Designing a minibinder against a DsbD N-terminal domain-containing protein

The target is the thiol:disulfide interchange protein DsbD N-terminal domain-containing protein from a Gemmatimonadota bacterium.

Target sequence: MRLIAALLLVATAACQGPGGRAGGAGRAPLVVFEAGPPLRLMAAPGVRINARLKPALELDGGMVLRFDSPYLTADSAYFAAPPTAALPSGPRRGTLRVSVCPSGERLCRSLEMTVAW

Starting binder sequence: QRFTFLSQGFDDEELIEFIEFILRYYHNHGGGTRRVAYSLLESLKKQGYPNYERVKKRILKILDEIEEESR

The predicted pose of the binder on its target:
Amino acid sequence: MRLIAALLLVATAACQGPGGRAGGAGRAPLVVFEAGPPLRLMAAPGVRINARLKPALELDGGMVLRFDSPYLTADSAYFAAPPTAALPSGPRRGTLRVSVCPSGERLCRSLEMTVAW
Amino acid sequence: QRFTFLSQGFDDEELIEFIEFILRYYHNHGGGTRRVAYSLLESLKKQGYPNYERVKKRILKILDEIEEESR
């Protein structure tokens, strides 16, 4: 079994944004998770991470980590620097949820993915 | 695996652009750029990216360019 295959199925269900286009919103790289320390999320060029709905990592075992940064865009809606979370001891696997907002659009969409490190 | 890309249907050129952005971010914020590049490539290989060898060649060339700019 590969976690990647299961994650693809999850990604096609509820977390799809607007319908795909050639060059593709449905296929575009959106965010990379870095297993720190600190844990970090970086958005692709042309993509913003919603600061009003902080990203969350629910670790196996139930602990929830929140990603944050004090550096925001002028409207305080998005992070201007990659948000981070402290890396605790314990499980190194969980479900990451991130709200992403393409530049020039008001509509944000939720991404969900299992990460392990 | 240090990195996990969220969304795995990337176009090769969009992925290369994103990785260059990440490398330049680390270059500008404390270095370790070569280590970051190899960690990104290892993670991409583990995620099963189908055109990995093509992307790897492009990323290593970009890394050389970034390092040359630093001299």

All structures here are computed, and the effect of each substitution is inferred from the predicted interface rather than measured.

1. In the binder's strand, F3 rests against the target's V32 and E34. What does F3→Q do? It is predicted to weaken binding greatly, so the starting sequence remains the working design. The candidate cannot be placed reliably on the target. A flexible, polar glutamine is probably a poor substitute for a ring that covers a valine and the aliphatic part of a glutamate.

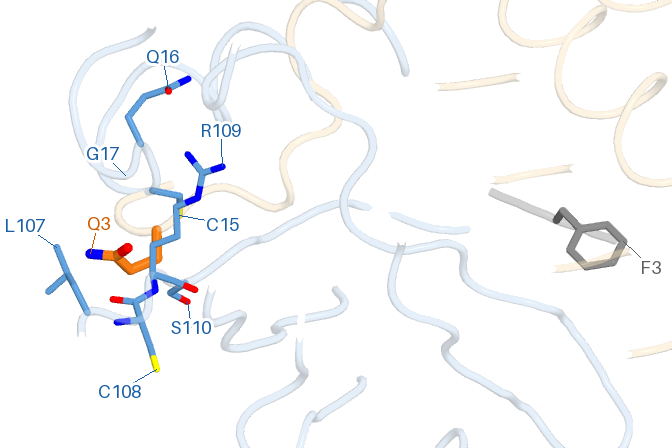
F3→Q laid onto the earlier design's pose, with the old side chain gray, the new one orange and target residues, including C15, Q16, C108 and R109, blue. Here and below, any dashes link polar atoms that lie close in one sampled model; the text follows the consensus of the predictions, so the two can differ.

2. The binder's loop residue S7 hydrogen-bonds to the backbone of target A28. How does S7→D fare? The substitution is predicted to improve binding and enters the working design. D7 forms a salt bridge with target R109, while binder F5 reaches target P29 and binder G9 and E14 gain hydrogen bonds to the backbone of target R27 and A28, respectively. A negative charge likely suits this arginine-bearing region and may help settle the neighboring loop.

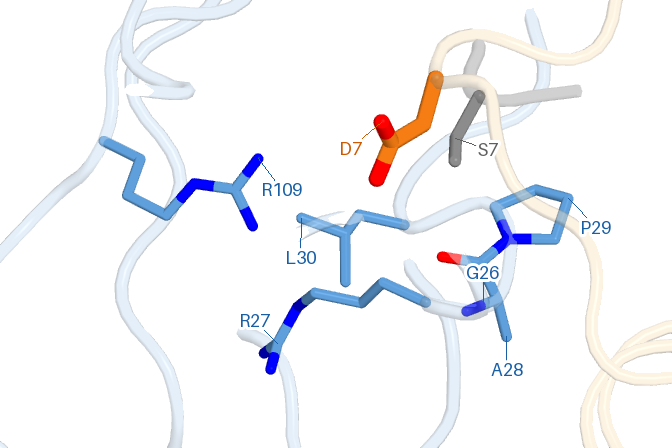
S7→D beside the target's R27, A28, P29 and R109.

3. Binder F3 lies across V32 and E34 of the target strand. What follows from F3→V? Binding is predicted to diminish sharply, and F3 stays. No dependable bound arrangement emerges. Valine is hydrophobic and favors strands, so those properties alone seem insufficient; it may be too short to cover the same surface.

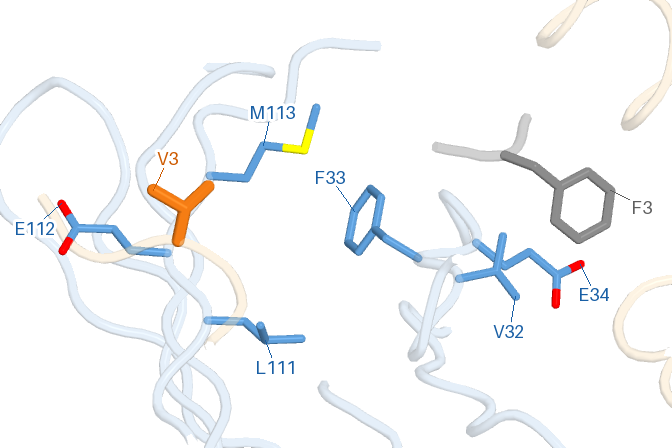
F3→V laid onto the earlier design's pose, near target V32, F33 and E34.

4. With the binder's F3 still on target V32 and E34, what is the effect of F3→L? It is predicted to impair binding severely and is set aside. The candidate's position on the target is too uncertain to read contacts from. Taken together, glutamine, valine and leucine suggest that this site needs the broad, flat shape of an aromatic ring.

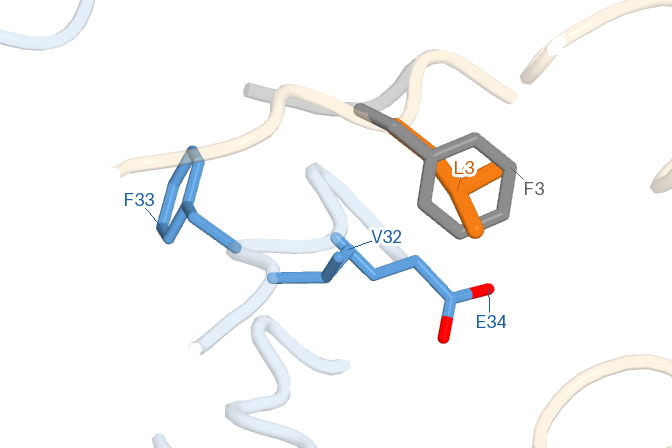
F3→L with the target's V32, F33 and E34.

5. Just before the binder's strand, R2 leans on target E34, forms a salt bridge with it and shares a backbone hydrogen bond with target A35. What happens with R2→Y? The change is predicted to weaken binding, so R2 is retained. Tyrosine keeps only the backbone bond. Losing the positive charge near the target's glutamate is a plausible cause.

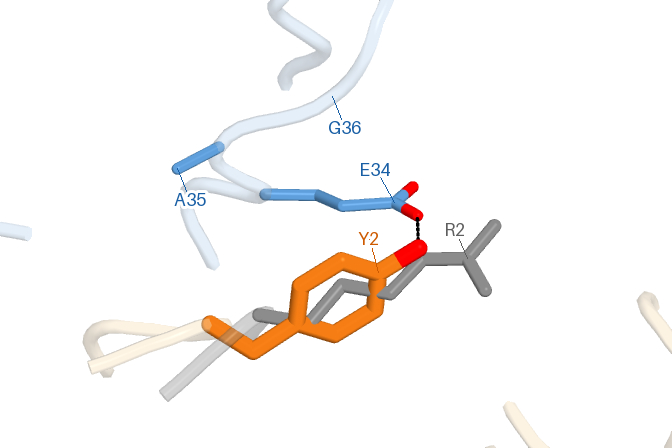
R2→Y next to target E34, A35 and G36.

6. From the binder's helix, Y26 hydrogen-bonds to the target's E34 and R40. How does Y26→A compare? This candidate is predicted to diminish binding and is dropped. Alanine makes no lasting contact with the target, although binder F21 now touches target M42. A methyl group has neither the reach nor the hydroxyl of tyrosine, and the missing hydrogen bonds probably outweigh the added packing.

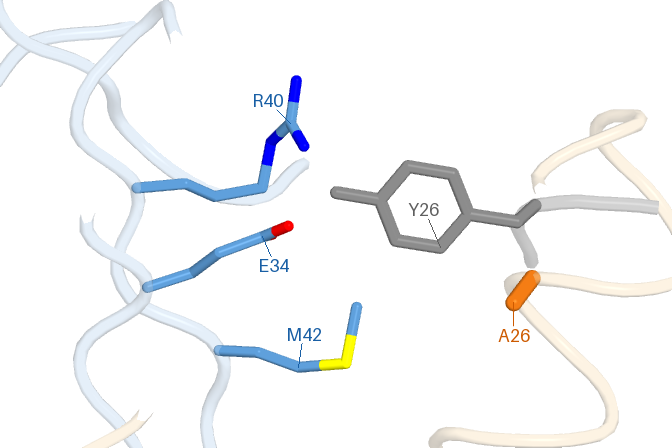
Y26→A facing target E34, R40 and M42.

7. What if the same binder tyrosine, linking target E34 and R40, undergoes Y26→R? Binding is predicted to weaken, and the working design keeps Y26. The arginine pairs with target E34 but also sits close to the positive target R40. Elsewhere, binder D7 gains a salt bridge to target R27, and binder F21 meets target M42. Repulsion may offset these gains, whereas a neutral hydroxyl can accommodate both charges.

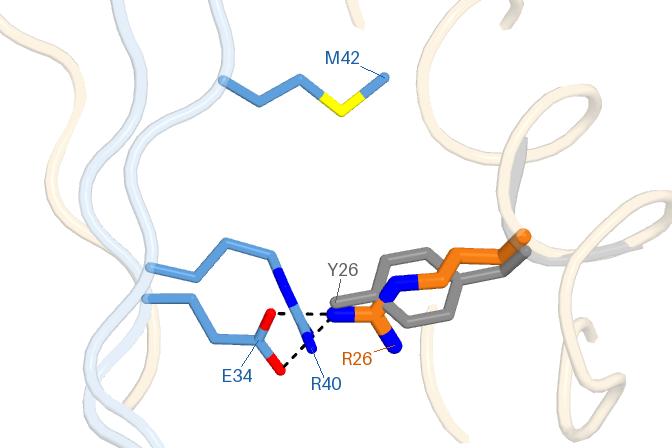
Y26→R among the target's E34, R40 and M42.

8. Just past the binder's strand, L6 forms a backbone hydrogen bond with target V31 and nestles among target V31, L96, L111 and M113. What does L6→I do? Predicted binding is about the same, and L6 stays. Isoleucine preserves these contacts and adds a backbone bond to target L30. At target A28, binder F10 gains contact while binder E14 loses its hydrogen bond. The hydrophobic patch appears to accept either isomer.

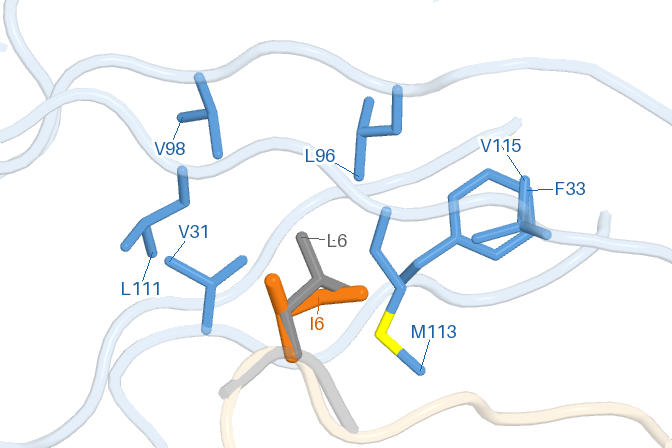
L6→I with target residues including V31, L96, L111 and M113.

9. In the working design, F21 on the binder's helix sits against target P45. What comes of F21→Y? It is predicted to strengthen binding and is carried forward. Y21 holds on to the proline and also contacts target M42. The ring may cover this nonpolar surface more fully, since no hydrogen bond from the new hydroxyl to the target appears to explain the gain.

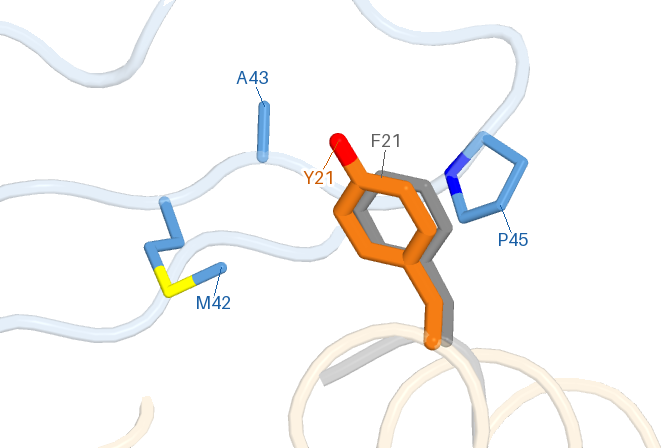
F21→Y alongside target M42, A43 and P45.

10. The binder's next helical residue, I22, touches target V32 and M42. How does I22→F turn out? The substitution is predicted to impair binding greatly and is not kept. Phenylalanine reaches the same partners, but binder F18 loses contact with target V31. The larger ring probably crowds the space between helix and target, disturbing the packing a turn away.

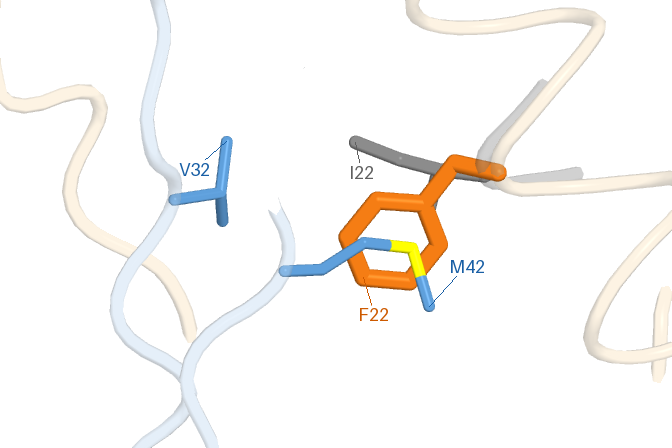
I22→F against the target's V32 and M42.

11. Binder Y21 now spans target M42 and P45. What is the effect of Y21→M? Binding is predicted to diminish, so tyrosine remains. Methionine keeps target P45, which binder E17 also reaches, but loses target M42. As with phenylalanine just before its replacement, contact with the proline alone goes with a poorer result, suggesting that broader coverage helps.

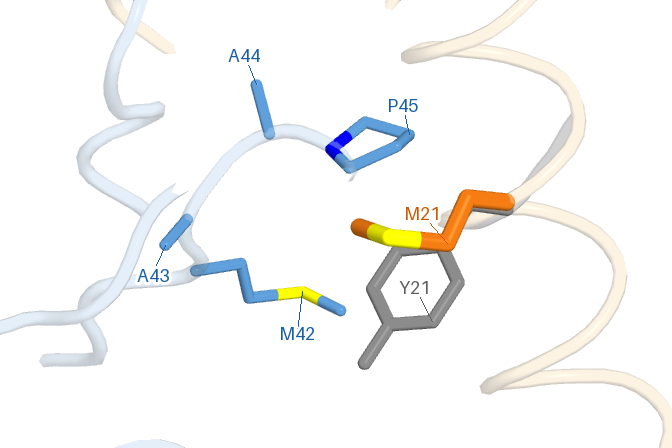
Y21→M near target M42, A43, A44 and P45.

12. F5 in the binder's strand presses against target V32. What follows from F5→M? This change is predicted to weaken binding markedly, and F5 is retained. Methionine still touches the same valine, so the contacts do not explain the loss. One possibility is that the rigid ring supports the binder's own fold in a way that a flexible chain cannot.

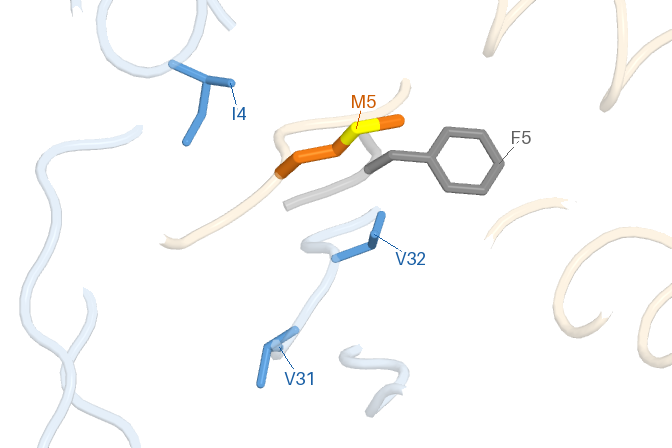
F5→M with the target's I4, V31 and V32.

13. The binder's loop residue F10 only grazes target R27. How does F10→L fare? It is predicted to impair binding, leaving the working design unchanged. L10 gains a backbone hydrogen bond with that arginine, so the contacts offer no clear reason for the decline. Leucine's side chain, however, has nothing with which to complement a positive charge.

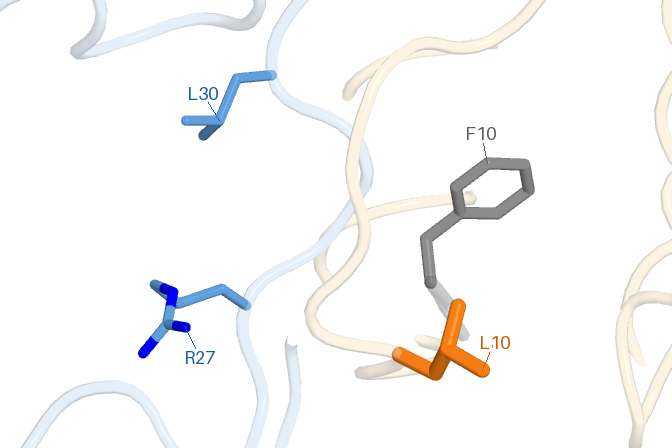
F10→L beside target R27 and L30.

14. Starting from the same faint contact between binder F10 and target R27, what does F10→D do? It is predicted to boost binding and joins the working design. D10 lies against target R27, forms a salt bridge with it and hydrogen-bonds to its backbone through both main chain and side chain. Binder D7 also pairs with that arginine and gains a backbone bond to target L30; binder L6 reaches target V98, while binder I22 leaves target V32. Because leucine also made a backbone bond here, the carboxylate is the likelier source of the benefit.

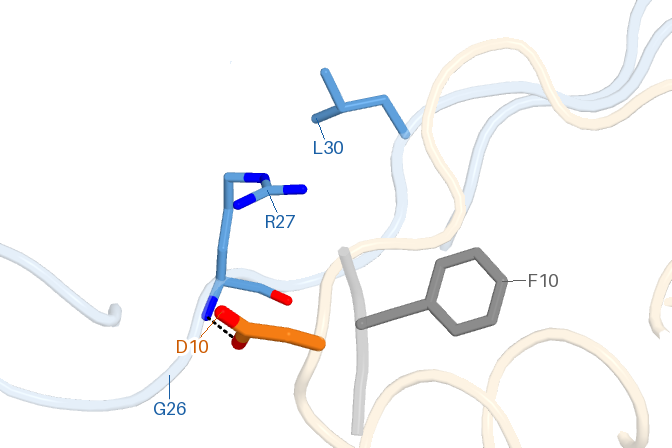
F10→D beside target G26, R27 and L30.

15. Early in the binder's helix, L15 rests on target P29. What happens with L15→I? Binding is predicted to change little, and L15 stays. Isoleucine merely brushes target L30. Binder D7 trades its bonds to target R27 and L30 for contact with P29, binder E14 gains contacts with target R27 and A28, and binder L6 loses target M113. These shifts may roughly cancel.

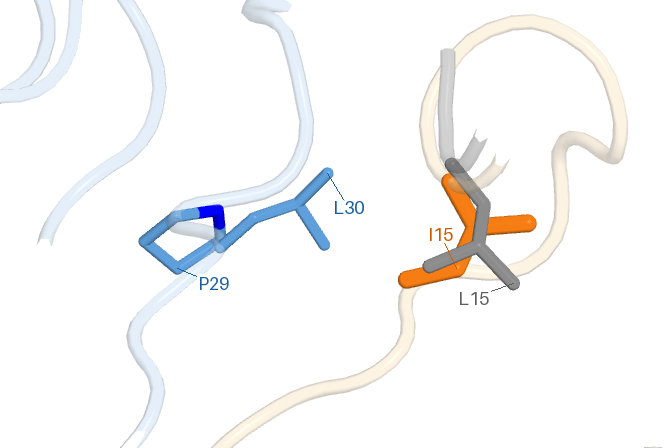
L15→I near the target's P29 and L30.

16. The binder's helical F18 is surrounded by target P29, V31, V32 and M42 through P45. How does F18→I compare? The candidate is predicted to diminish binding and is set aside. Isoleucine touches target L30, V31, V32 and A43 but misses the rest of the patch. Binder L6 loses target V98 and L111 while gaining F33, binder E17 replaces D7 in pairing with target R27, and binder I22 regains target V32. The smaller side chain likely cannot fill the space that the ring occupies.

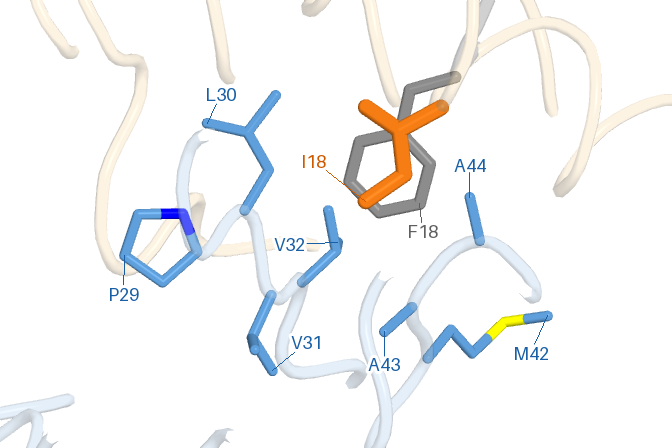
F18→I among target residues including P29, V31, V32, M42 and A43.

17. Binder R2 still has its packing and salt bridge with target E34 and its backbone bond to target A35. What comes of R2→K? Predicted binding holds about level, so R2 remains. Lysine keeps only the backbone bond, and binder Y21 regains contact with target M42. Tyrosine lost the same contacts and fared worse, which suggests that a flexible, positive side chain matters more than this particular salt bridge.

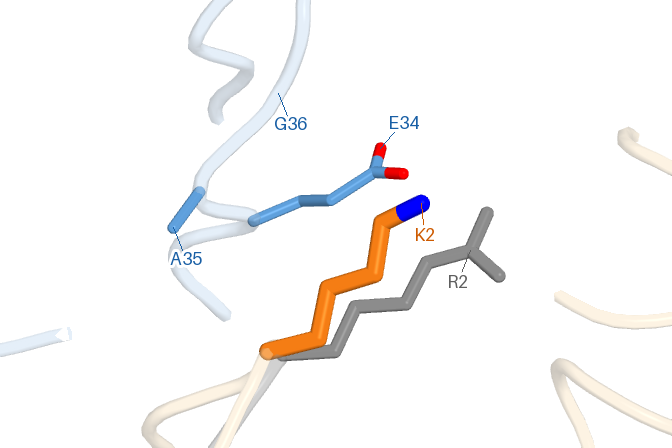
R2→K with the target's E34, A35 and G36.

18. In the working design, binder I22 contacts only target M42. What does I22→L do? It is predicted to leave binding essentially unchanged and is not adopted. Leucine touches both V32 and M42 of the target. Binder L6 exchanges target M113 for F33, binder D7 gives up its bonds to target R27 and L30 for contact with P29, and binder E14 meets target R27. Given the result with phenylalanine, size seems more important here than branching.

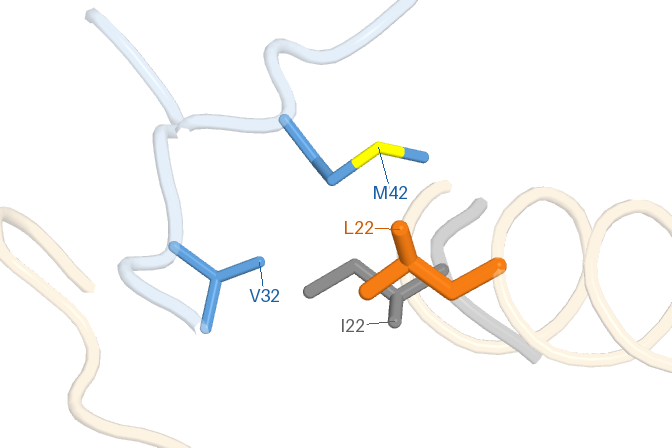
I22→L next to target V32 and M42.

The best design is candidate 14, which carries S7→D/F10→D/F21→Y. Together these substitutions are predicted to strengthen binding greatly over the start, and the interface is modelled with confidence.

Final binder sequence: QRFTFLDQGDDDEELIEFIEYILRYYHNHGGGTRRVAYSLLESLKKQGYPNYERVKKRILKILDEIEEESR

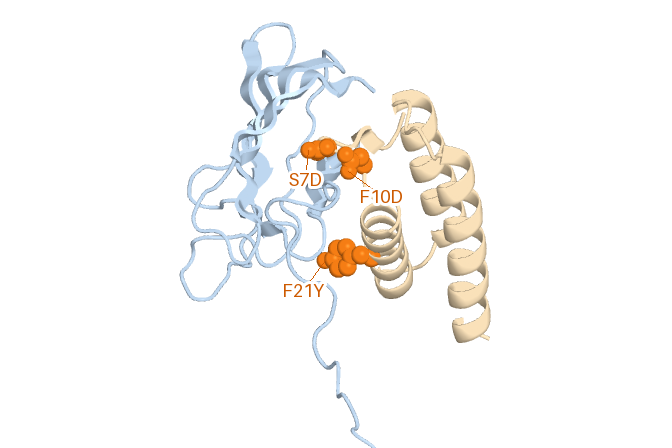
The whole final complex, with the target pale blue, the binder pale orange and the side chains that differ from the start as orange spheres.

Against this target, the predictions favor a binder strand that, with its flanking residues, pairs with the backbone of target V31, F33 and A35. Along it they favor phenylalanine at binder positions 3 and 5, leucine or isoleucine at 6, and arginine or lysine at 2. In the following loop, they favor aspartates at 7 and 10, which both end up paired with target R27.

On the binder's helix, the predictions favor phenylalanine at 18 to cover a broad nonpolar patch, tyrosine at 21 against target P45, a medium-sized aliphatic residue at 22 beside target M42, and tyrosine at 26 to link target E34 and R40. They argue against giving up the rings at binder positions 3, 5, 18 and 21, and against tyrosine at 2, leucine at 10, a bulky ring at 22, and either a very short or a positively charged side chain at 26.